Interviewer: The target is the Acyl-ACP thioesterase N-terminal hotdog domain-containing protein from Microthrixaceae.

Target sequence: MPSFRVDRFDSLRRVQDAPLGQSDRPTVTLRVPPAGCEPDRRARLDTIVRLCDVALWDLDVPMEPAPGAVWVVRRTVLEVQRWPVAAETLSVSTWASAAGRVWAERRIDLTGQCGAGVRLATLWASVDPISGRPTRLSGLPGVADPRRRVPIGLTHLEPPDGSTSHLWPIRRSDIDVLNHVNNSVIWTAWEDTECGAVASVGAGGRFETEYRSQLFHGPCELTRSPDGTQVWLGVPGERPAVSVRSV

Starting minibinder: MTYSEYYKEQRKENRPYMLKVYEEFKEAGLGPSLLQFLPSEKYQYNPDEFEELLLKVDEGELD

Modelled complex:
């Protein structure tokens, strides 16, 4: 049986999804906070991710992958078809799009009254929090496509030769209720670079994050690839903990 | 103390707190907003080992 790299790699490359806003799935209504927007009124990527997280909390989905297990995030793919803008009212929906023995993909669609369109796919692993080992799911109701294959291997490389680095200290405001760096902060770091700042209202973009370890308040190193398409965050002297690339 | 040693202590001290807060959110009936972490110290320092294990269990090579 042939195995195509495309079939295993890109959870959002299946453009056969229904057009945004043409689903009867439950939605939550949110507004884009002006404090999370650029001066040109475009919502920043970290704001978009945080709004998607709010929708996850408001929708009725199972809390555990198995008794005693926890979900940990491994990868997010985010596609902006049209940027949300300040004060825009958004409709946000989510569903379990695919699952395997120890992982699930969760999709999030975001549409807005001013034309916002965002698609997000997040890969979650099921983990025993004591041993740290993957644990089998005990069932995940409502998986939309049980035959969907999602590649679960992380693919981001270490920074190549020619990458540049500078100190990028984690601030207390980057810390969430679990007392570690929130998963949105890599997007903050991305947008603190020239490549992240060049996006414009109406222009699309496609981005992928990978989460390998956690960060805490304190010194952190931001590393940027020579071609400006990738950013890593990490503790100085250690392998990067998280990374984002434009794809 | 190096930054790496500092972070190692932070991870160890934070783990029981993090699990407690996670359980409180579950008990409050809030939907999942799974925060980034690898909960065991072993895999925090060996993320490639975790990924290899994840792949093997998913493929049915391990339980």
């Amino acid at each position: 049986m042939p195995s195509f790299r495309v079939d295993r790699f890109d959870s959002l490359r299946r453009v056969q999804d229904a057009p945004l806003g043409q689903s009867d799935r439950p939605t939550v209504t949110l507004r884009v906070p002006p404090a999370g927007c650029e001066p040109d009124r475009r919502a920043r990527l970290d704001t978009i991710v945080r709004l998607c997280d709010v929708a996850l909390w408001d929708l009725d989905v199972p809390m555990e992958p198995a008794p005693g297990a926890v979900w940990v995030v491994r990868r997010t793919v985010l596609e902006v078809q049209r940027w949300p803008v300040a004060a825009e009212t958004l409709s946000v929906s989510t569903w379990a799009s695919a699952a395997g023995r120890v992982w699930a993909e969760r999709r999030i669609d975001l549409t807005g009254q001013c034309g916002a369109g965002v698609r997000l796919a997040t890969l979650w692993a099921s983990v025993d929090p004591i041993s740290g080992r993957p644990t089998r799911l005990s069932g995940l109701p409502g998986v939309a496509d049980p035959r969907r294959r999602v590649p679960i291997g992380l693919t981001h490389l270490e920074p190549p030769d020619g990458s540049t680095s500078h100190l990028w200290p984690i601030r207390r405001s980057d810390i969430d209720v679990l007392n570690h760096v929130n998963n949105s902060v890599i997007w903050t770091a991305w947008e603190d670079t020239e490549c992240g700042a060049v996006a414009s209202v109406g222009a699309g973009g496609r981005f992928e994050t990978e989460y390998r370890s956690q960060l805490f308040h304190g010194p952190c190193e931001l590393t940027r690839s020579p071609d400006g398409t990738q950013v890593w965050l990490g503790v100085p002297g250690e392998r990067p903990a998280v990374s984002v690339r434009s794809v | 103390m190096t930054y790496s040693e500092y972070y190692k202590e932070q991870r160890k001290e934070n783990r029981p707190y993090m699990l407690k807060v996670y359980e409180e959110f579950k008990e409050a009936g809030l939907g999942p907003s799974l925060l980034q972490f690898l909960p065991s110290e072993k895999y925090q320092y060996n993320p490639d080992e975790f990924e290899e294990l994840l792949l093997k269990v998913d493929e049915g090579e391990l339980d």

Designer: All structures and binding outcomes here are computed predictions, not assay measurements.

Interviewer: The first step pairs G31N and L38Y in a binder loop. What happens?

Designer: G31 only grazes the target's L56, W57 and M63, as L38 does its R212, S213 and Q214. Computed binding goes up, so this becomes the parent sequence, the base for further mutations. N31 hydrogen-bonds to the target's V61 backbone, while Y38 rests against H180, S213 and Q214 and bonds to N183. Both probably anchor the loop, though their contributions can't be separated.

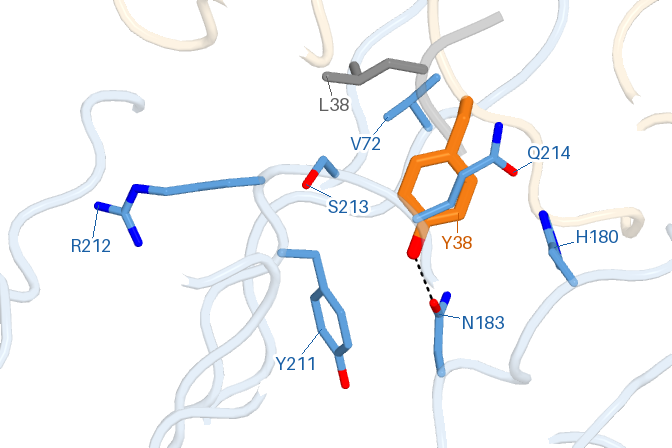
L38Y, with the old side chain gray, the new one orange, and target residues including H180, N183, S213 and Q214 blue. Here and below, any dashes link polar atoms that lie close in one sampled model; the text follows the consensus of the predictions, so the two can differ.

Interviewer: What about L19H in the binder's first helix, with D58N in its third?

Designer: L19 touches the target's P129, and D58 has hydrogen bonds to its R101 backbone and W103, plus a salt bridge to R149. The predicted effect is negative, and neither is kept. H19 reaches P129 and I130. N58 retains W103 but loses the R101 and R149 links. Either that loss or the more polar histidine could be responsible.

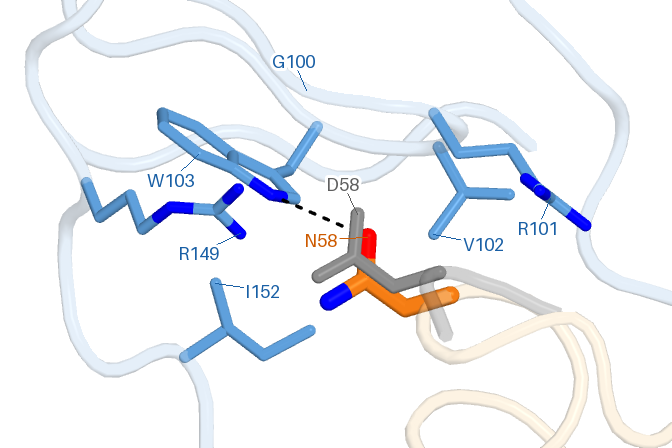
D58N beside the target's R101, W103, R149 and I152.

Interviewer: How does L35E, in the loop, fare?

Designer: L35 lies against the target's L178. Computed binding goes down, so leucine stays. Glutamate finds no lasting partner, which suggests that a charge is a poor replacement for this hydrophobic contact.

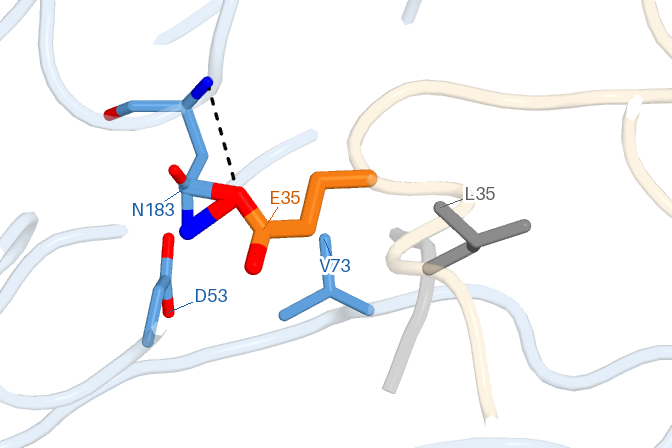
L35E, with the old binder overlaid on the new pose, near the target's D53, V73 and N183.

Interviewer: And F50M, in the third helix?

Designer: F50 sits on the target's V127 and P134. Computed binding is about the same, and the parent sequence stands. Methionine only brushes those residues, but may supply enough nonpolar bulk to substitute for the ring.

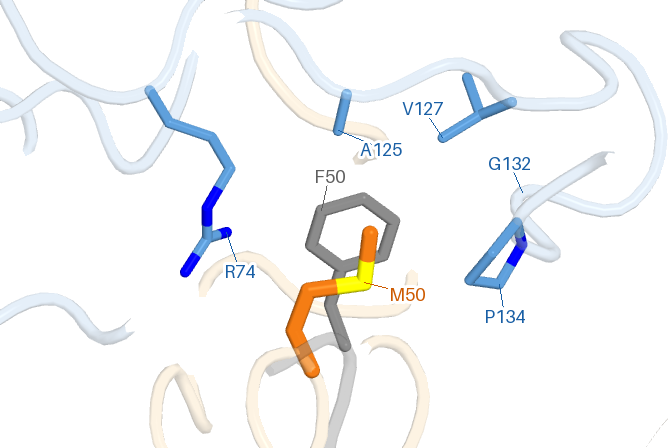
F50M among the target's R74, V127, G132 and P134.

Interviewer: What does F37W do in the loop?

Designer: F37 touches the target's V70 and pairs backbone to backbone with W71. The predicted effect is neutral, so phenylalanine remains. Tryptophan keeps both interactions, adding contact with P129 and a backbone bond to V73. There seems to be room for a larger ring, but no clear reward.

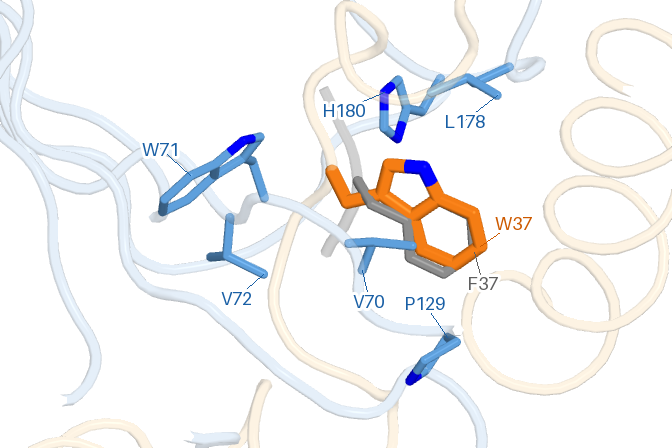
F37W near the target's V70, W71 and P129.

Interviewer: What comes of R11Y, in the first helix?

Designer: R11 lies along the target's F216 and forms a salt bridge with E238. Computed binding hardly moves, and arginine is retained. Tyrosine preserves the F216 contact without the bridge, so that charge pair appears dispensable in this parent sequence.

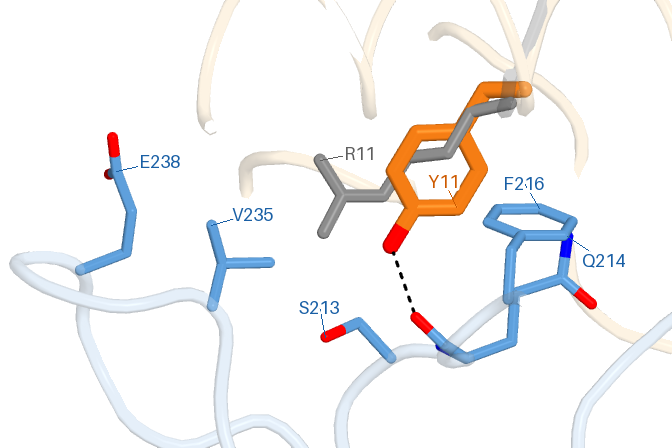
R11Y beside the target's F216 and E238.

Interviewer: This step combines Q44K in the second helix with E51W in the third. What follows?

Designer: Q44 touches the target's S213 and hydrogen-bonds to Q214. E51 makes a salt bridge with its R74 and bonds to the L154 backbone. Together the mutations send computed binding down, and both are dropped. K44 has no stable contact, while W51 settles against V72, R74 and A125 and bonds to the R212 backbone. Losing the original polar links at either site could explain the decline.

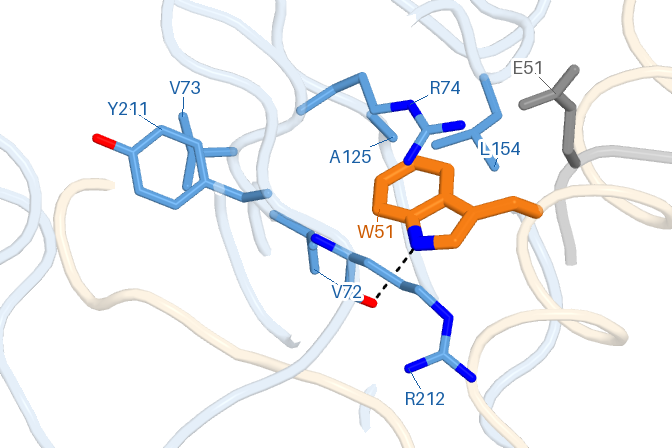
E51W among the target's V72, R74, A125 and R212.

Interviewer: What about E59K, in the third helix?

Designer: E59 makes only glancing contact with the target's R101. The predicted effect is strongly positive, and K59 enters the parent sequence. Its backbone hydrogen-bonds to R101. Elsewhere, the binder's R11 gains bonds to the target's S213 and Q214, and N31 gains one to D60. Removing a negative charge from an acidic stretch of the binder may help it settle, though the local contact alone hardly explains so large a gain.

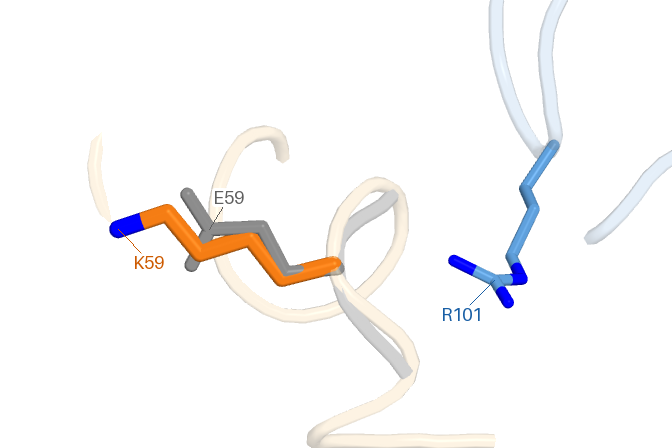
E59K next to the target's R101.

Interviewer: And M18E, in the first helix?

Designer: M18 rests against the target's L178 and Q214. Computed binding goes up, and E18 is carried forward. Glutamate still touches L178 and now hydrogen-bonds to Q214. It probably suits this spot by combining a slim, flexible stem with a polar tip.

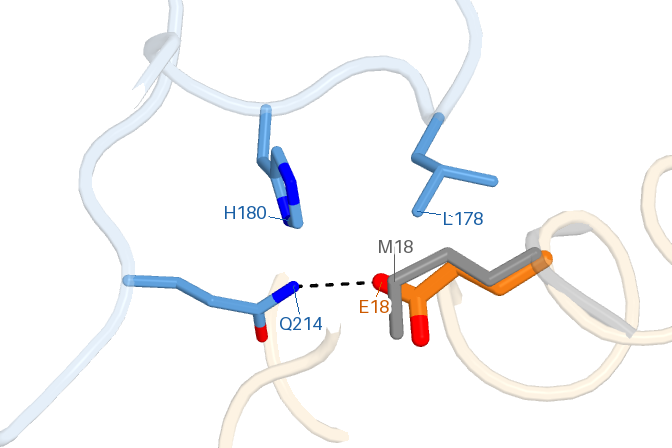
M18E with the target's L178, H180 and Q214.

Interviewer: What happens with E18Y at that same position?

Designer: E18 has the L178 contact and Q214 bond just described. Computed binding goes down sharply, so glutamate stays. Tyrosine keeps both and even bonds to the target's H180, but the binder's R11 loses its bond to S213 and its packing against Q214. The bulky ring may disturb neighboring interactions worth more than those it adds.

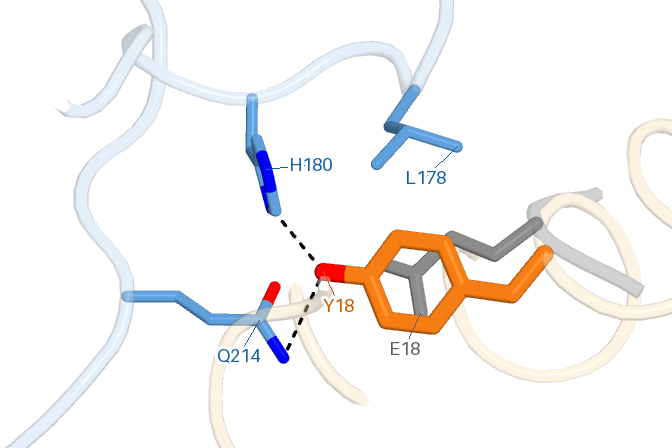
E18Y with the target's L178, H180 and Q214.

Interviewer: How does F50S fare in the third helix?

Designer: In this parent sequence, F50 leans on the target's V127. The predicted effect is strongly negative, and the mutation is discarded. Serine makes no persistent contact with the target. Since methionine is tolerated in an earlier parent sequence, the need is probably for hydrophobic bulk, aromatic or otherwise.

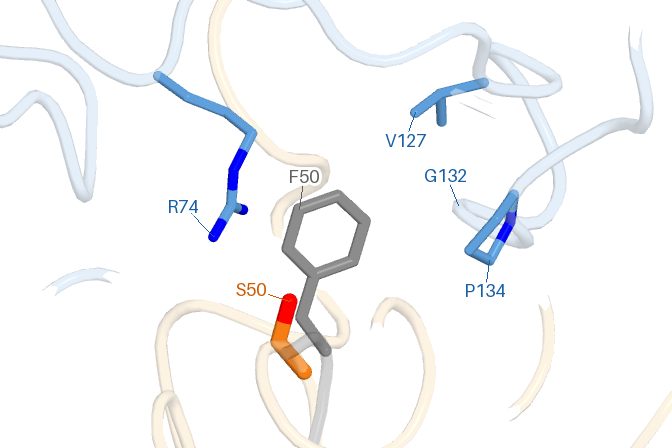
F50S near the target's R74, V127 and P134.

Interviewer: And D58Y, further along that helix?

Designer: D58 hydrogen-bonds to the target's R101 and W103 and touches I152. Computed binding holds roughly level, leaving aspartate in place. Tyrosine lies against W103, V150 and I152 and bonds to the V150 backbone, apparently making up for the polar links it gives away.

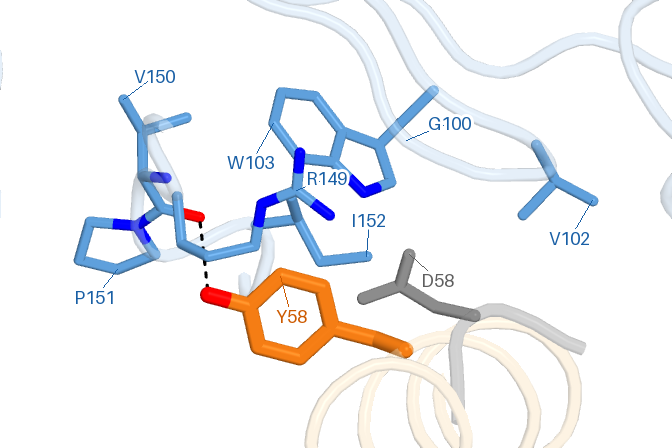
D58Y among the target's W103, V150 and I152.

Interviewer: What does L34Q do in the loop?

Designer: L34 nestles against the target's W57 and M63. There is little predicted effect, and leucine is kept. Glutamine gives up M63 but bonds to D60 and the backbones of L56 and W57. This looks like an even trade, perhaps because polar groups must shed water to form such bonds.

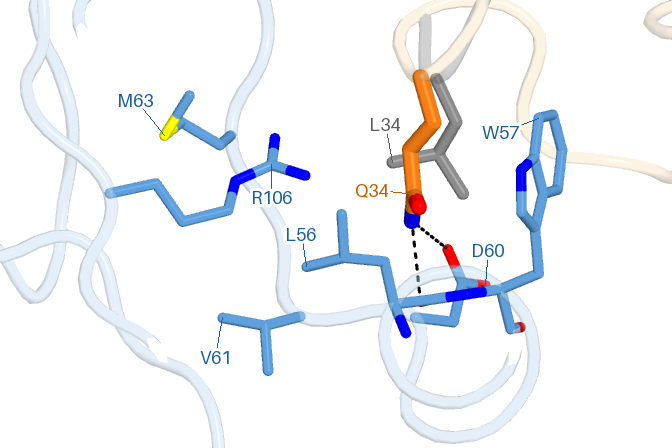
L34Q beside the target's L56, W57, D60 and M63.

Interviewer: What does R11Y do in the current parent sequence?

Designer: Here R11 hydrogen-bonds from the first helix to the target's S213 and the Q214 backbone, besides touching F216 and pairing with E238. Computed binding goes down steeply, so arginine remains. Tyrosine contacts Q214 and F216 but makes none of those polar links, and the binder's E18 and Q44 each lose a bond to Q214. Arginine now seems to support a wider network, which would explain why the same mutation is neutral earlier.

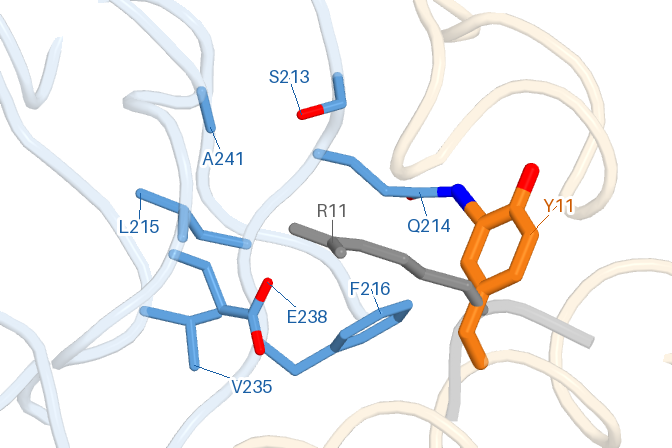
R11Y among the target's S213, Q214, F216 and E238.

Interviewer: What about N31H, in the loop?

Designer: N31 bonds to the target's D60 and the V61 backbone. Computed binding is essentially unchanged, and asparagine stays. Histidine rests against D60 without either bond, so those bonds may be worth no more than simple contact here.

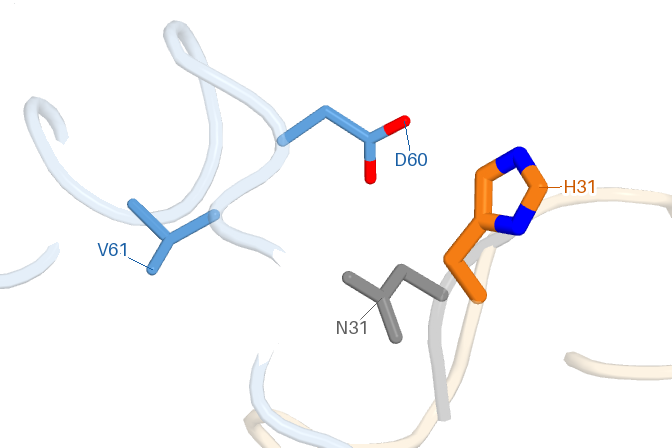
N31H next to the target's D60 and V61.

Interviewer: How does E51Y, in the third helix, turn out?

Designer: E51 pairs with the target's R74, touches G153 and bonds to the L154 backbone. The predicted effect is negligible, and the parent sequence stands. Tyrosine hydrogen-bonds to R74 and spreads across I152, G153 and L154, plausibly offsetting the lost salt bridge.

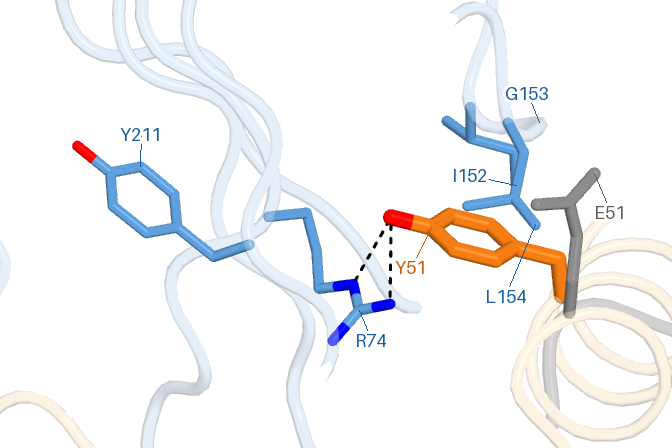
E51Y near the target's R74, I152, G153 and L154.

Interviewer: And E18I, in the first helix?

Designer: E18 touches the target's L178 and bonds to Q214. The predicted effect is large and negative, so glutamate is retained. Isoleucine keeps only L178, and the binder's R11 again loses its S213 bond and Q214 packing. Like tyrosine, this branched residue may fit the surrounding network less well than flexible methionine or glutamate.

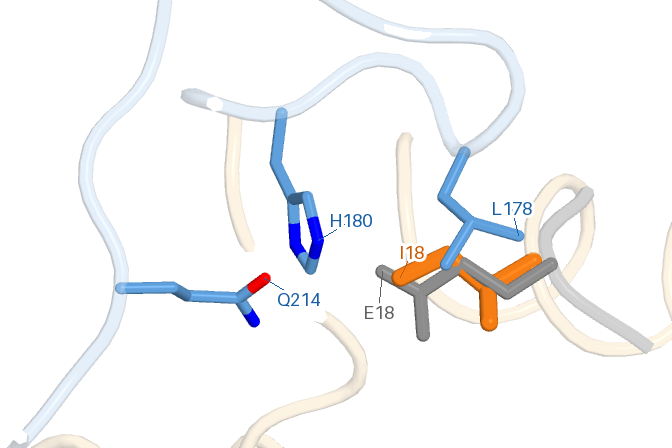
E18I with the target's L178, H180 and Q214.

Interviewer: Which design comes out best overall?

Designer: The one carrying M18E, G31N, L38Y and E59K. Its computed binding is far above that of the starting design, and its interface is modelled with confidence.

Final sequence: MTYSEYYKEQRKENRPYELKVYEEFKEAGLNPSLLQFYPSEKYQYNPDEFEELLLKVDKGELD

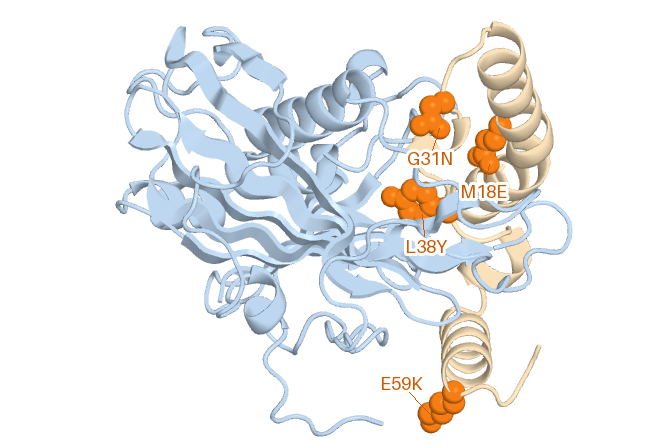
The whole final complex, with the target pale blue, the binder pale orange, and side chains that differ from the start as orange spheres.

Interviewer: What does this target want from a binder?

Designer: The predictions favor a polar network around the target's S213 and Q214. The binder supplies it with arginine at 11 and glutamate at 18, probably helped by glutamine at 44. They also favor hydrophobic side chains at binder positions 35 and 50, facing the target's L178 and V127, and lysine over glutamate at 59, near its R101. In the binder's loop, N31 and Y38 are favored as a pair, although histidine also serves at 31.

Binder positions 34, 37, 51 and 58 each accept an alternative that makes contacts of its own, with no predicted gain. The changes to avoid are glutamate at 35, serine at 50, tyrosine or isoleucine at 18, and tyrosine at 11 once the network is in place. L19H with D58N and Q44K with E51W are also disfavored as pairs. Overall, the predictions favor preserving the linked contacts around the target's Q214 over simply adding more.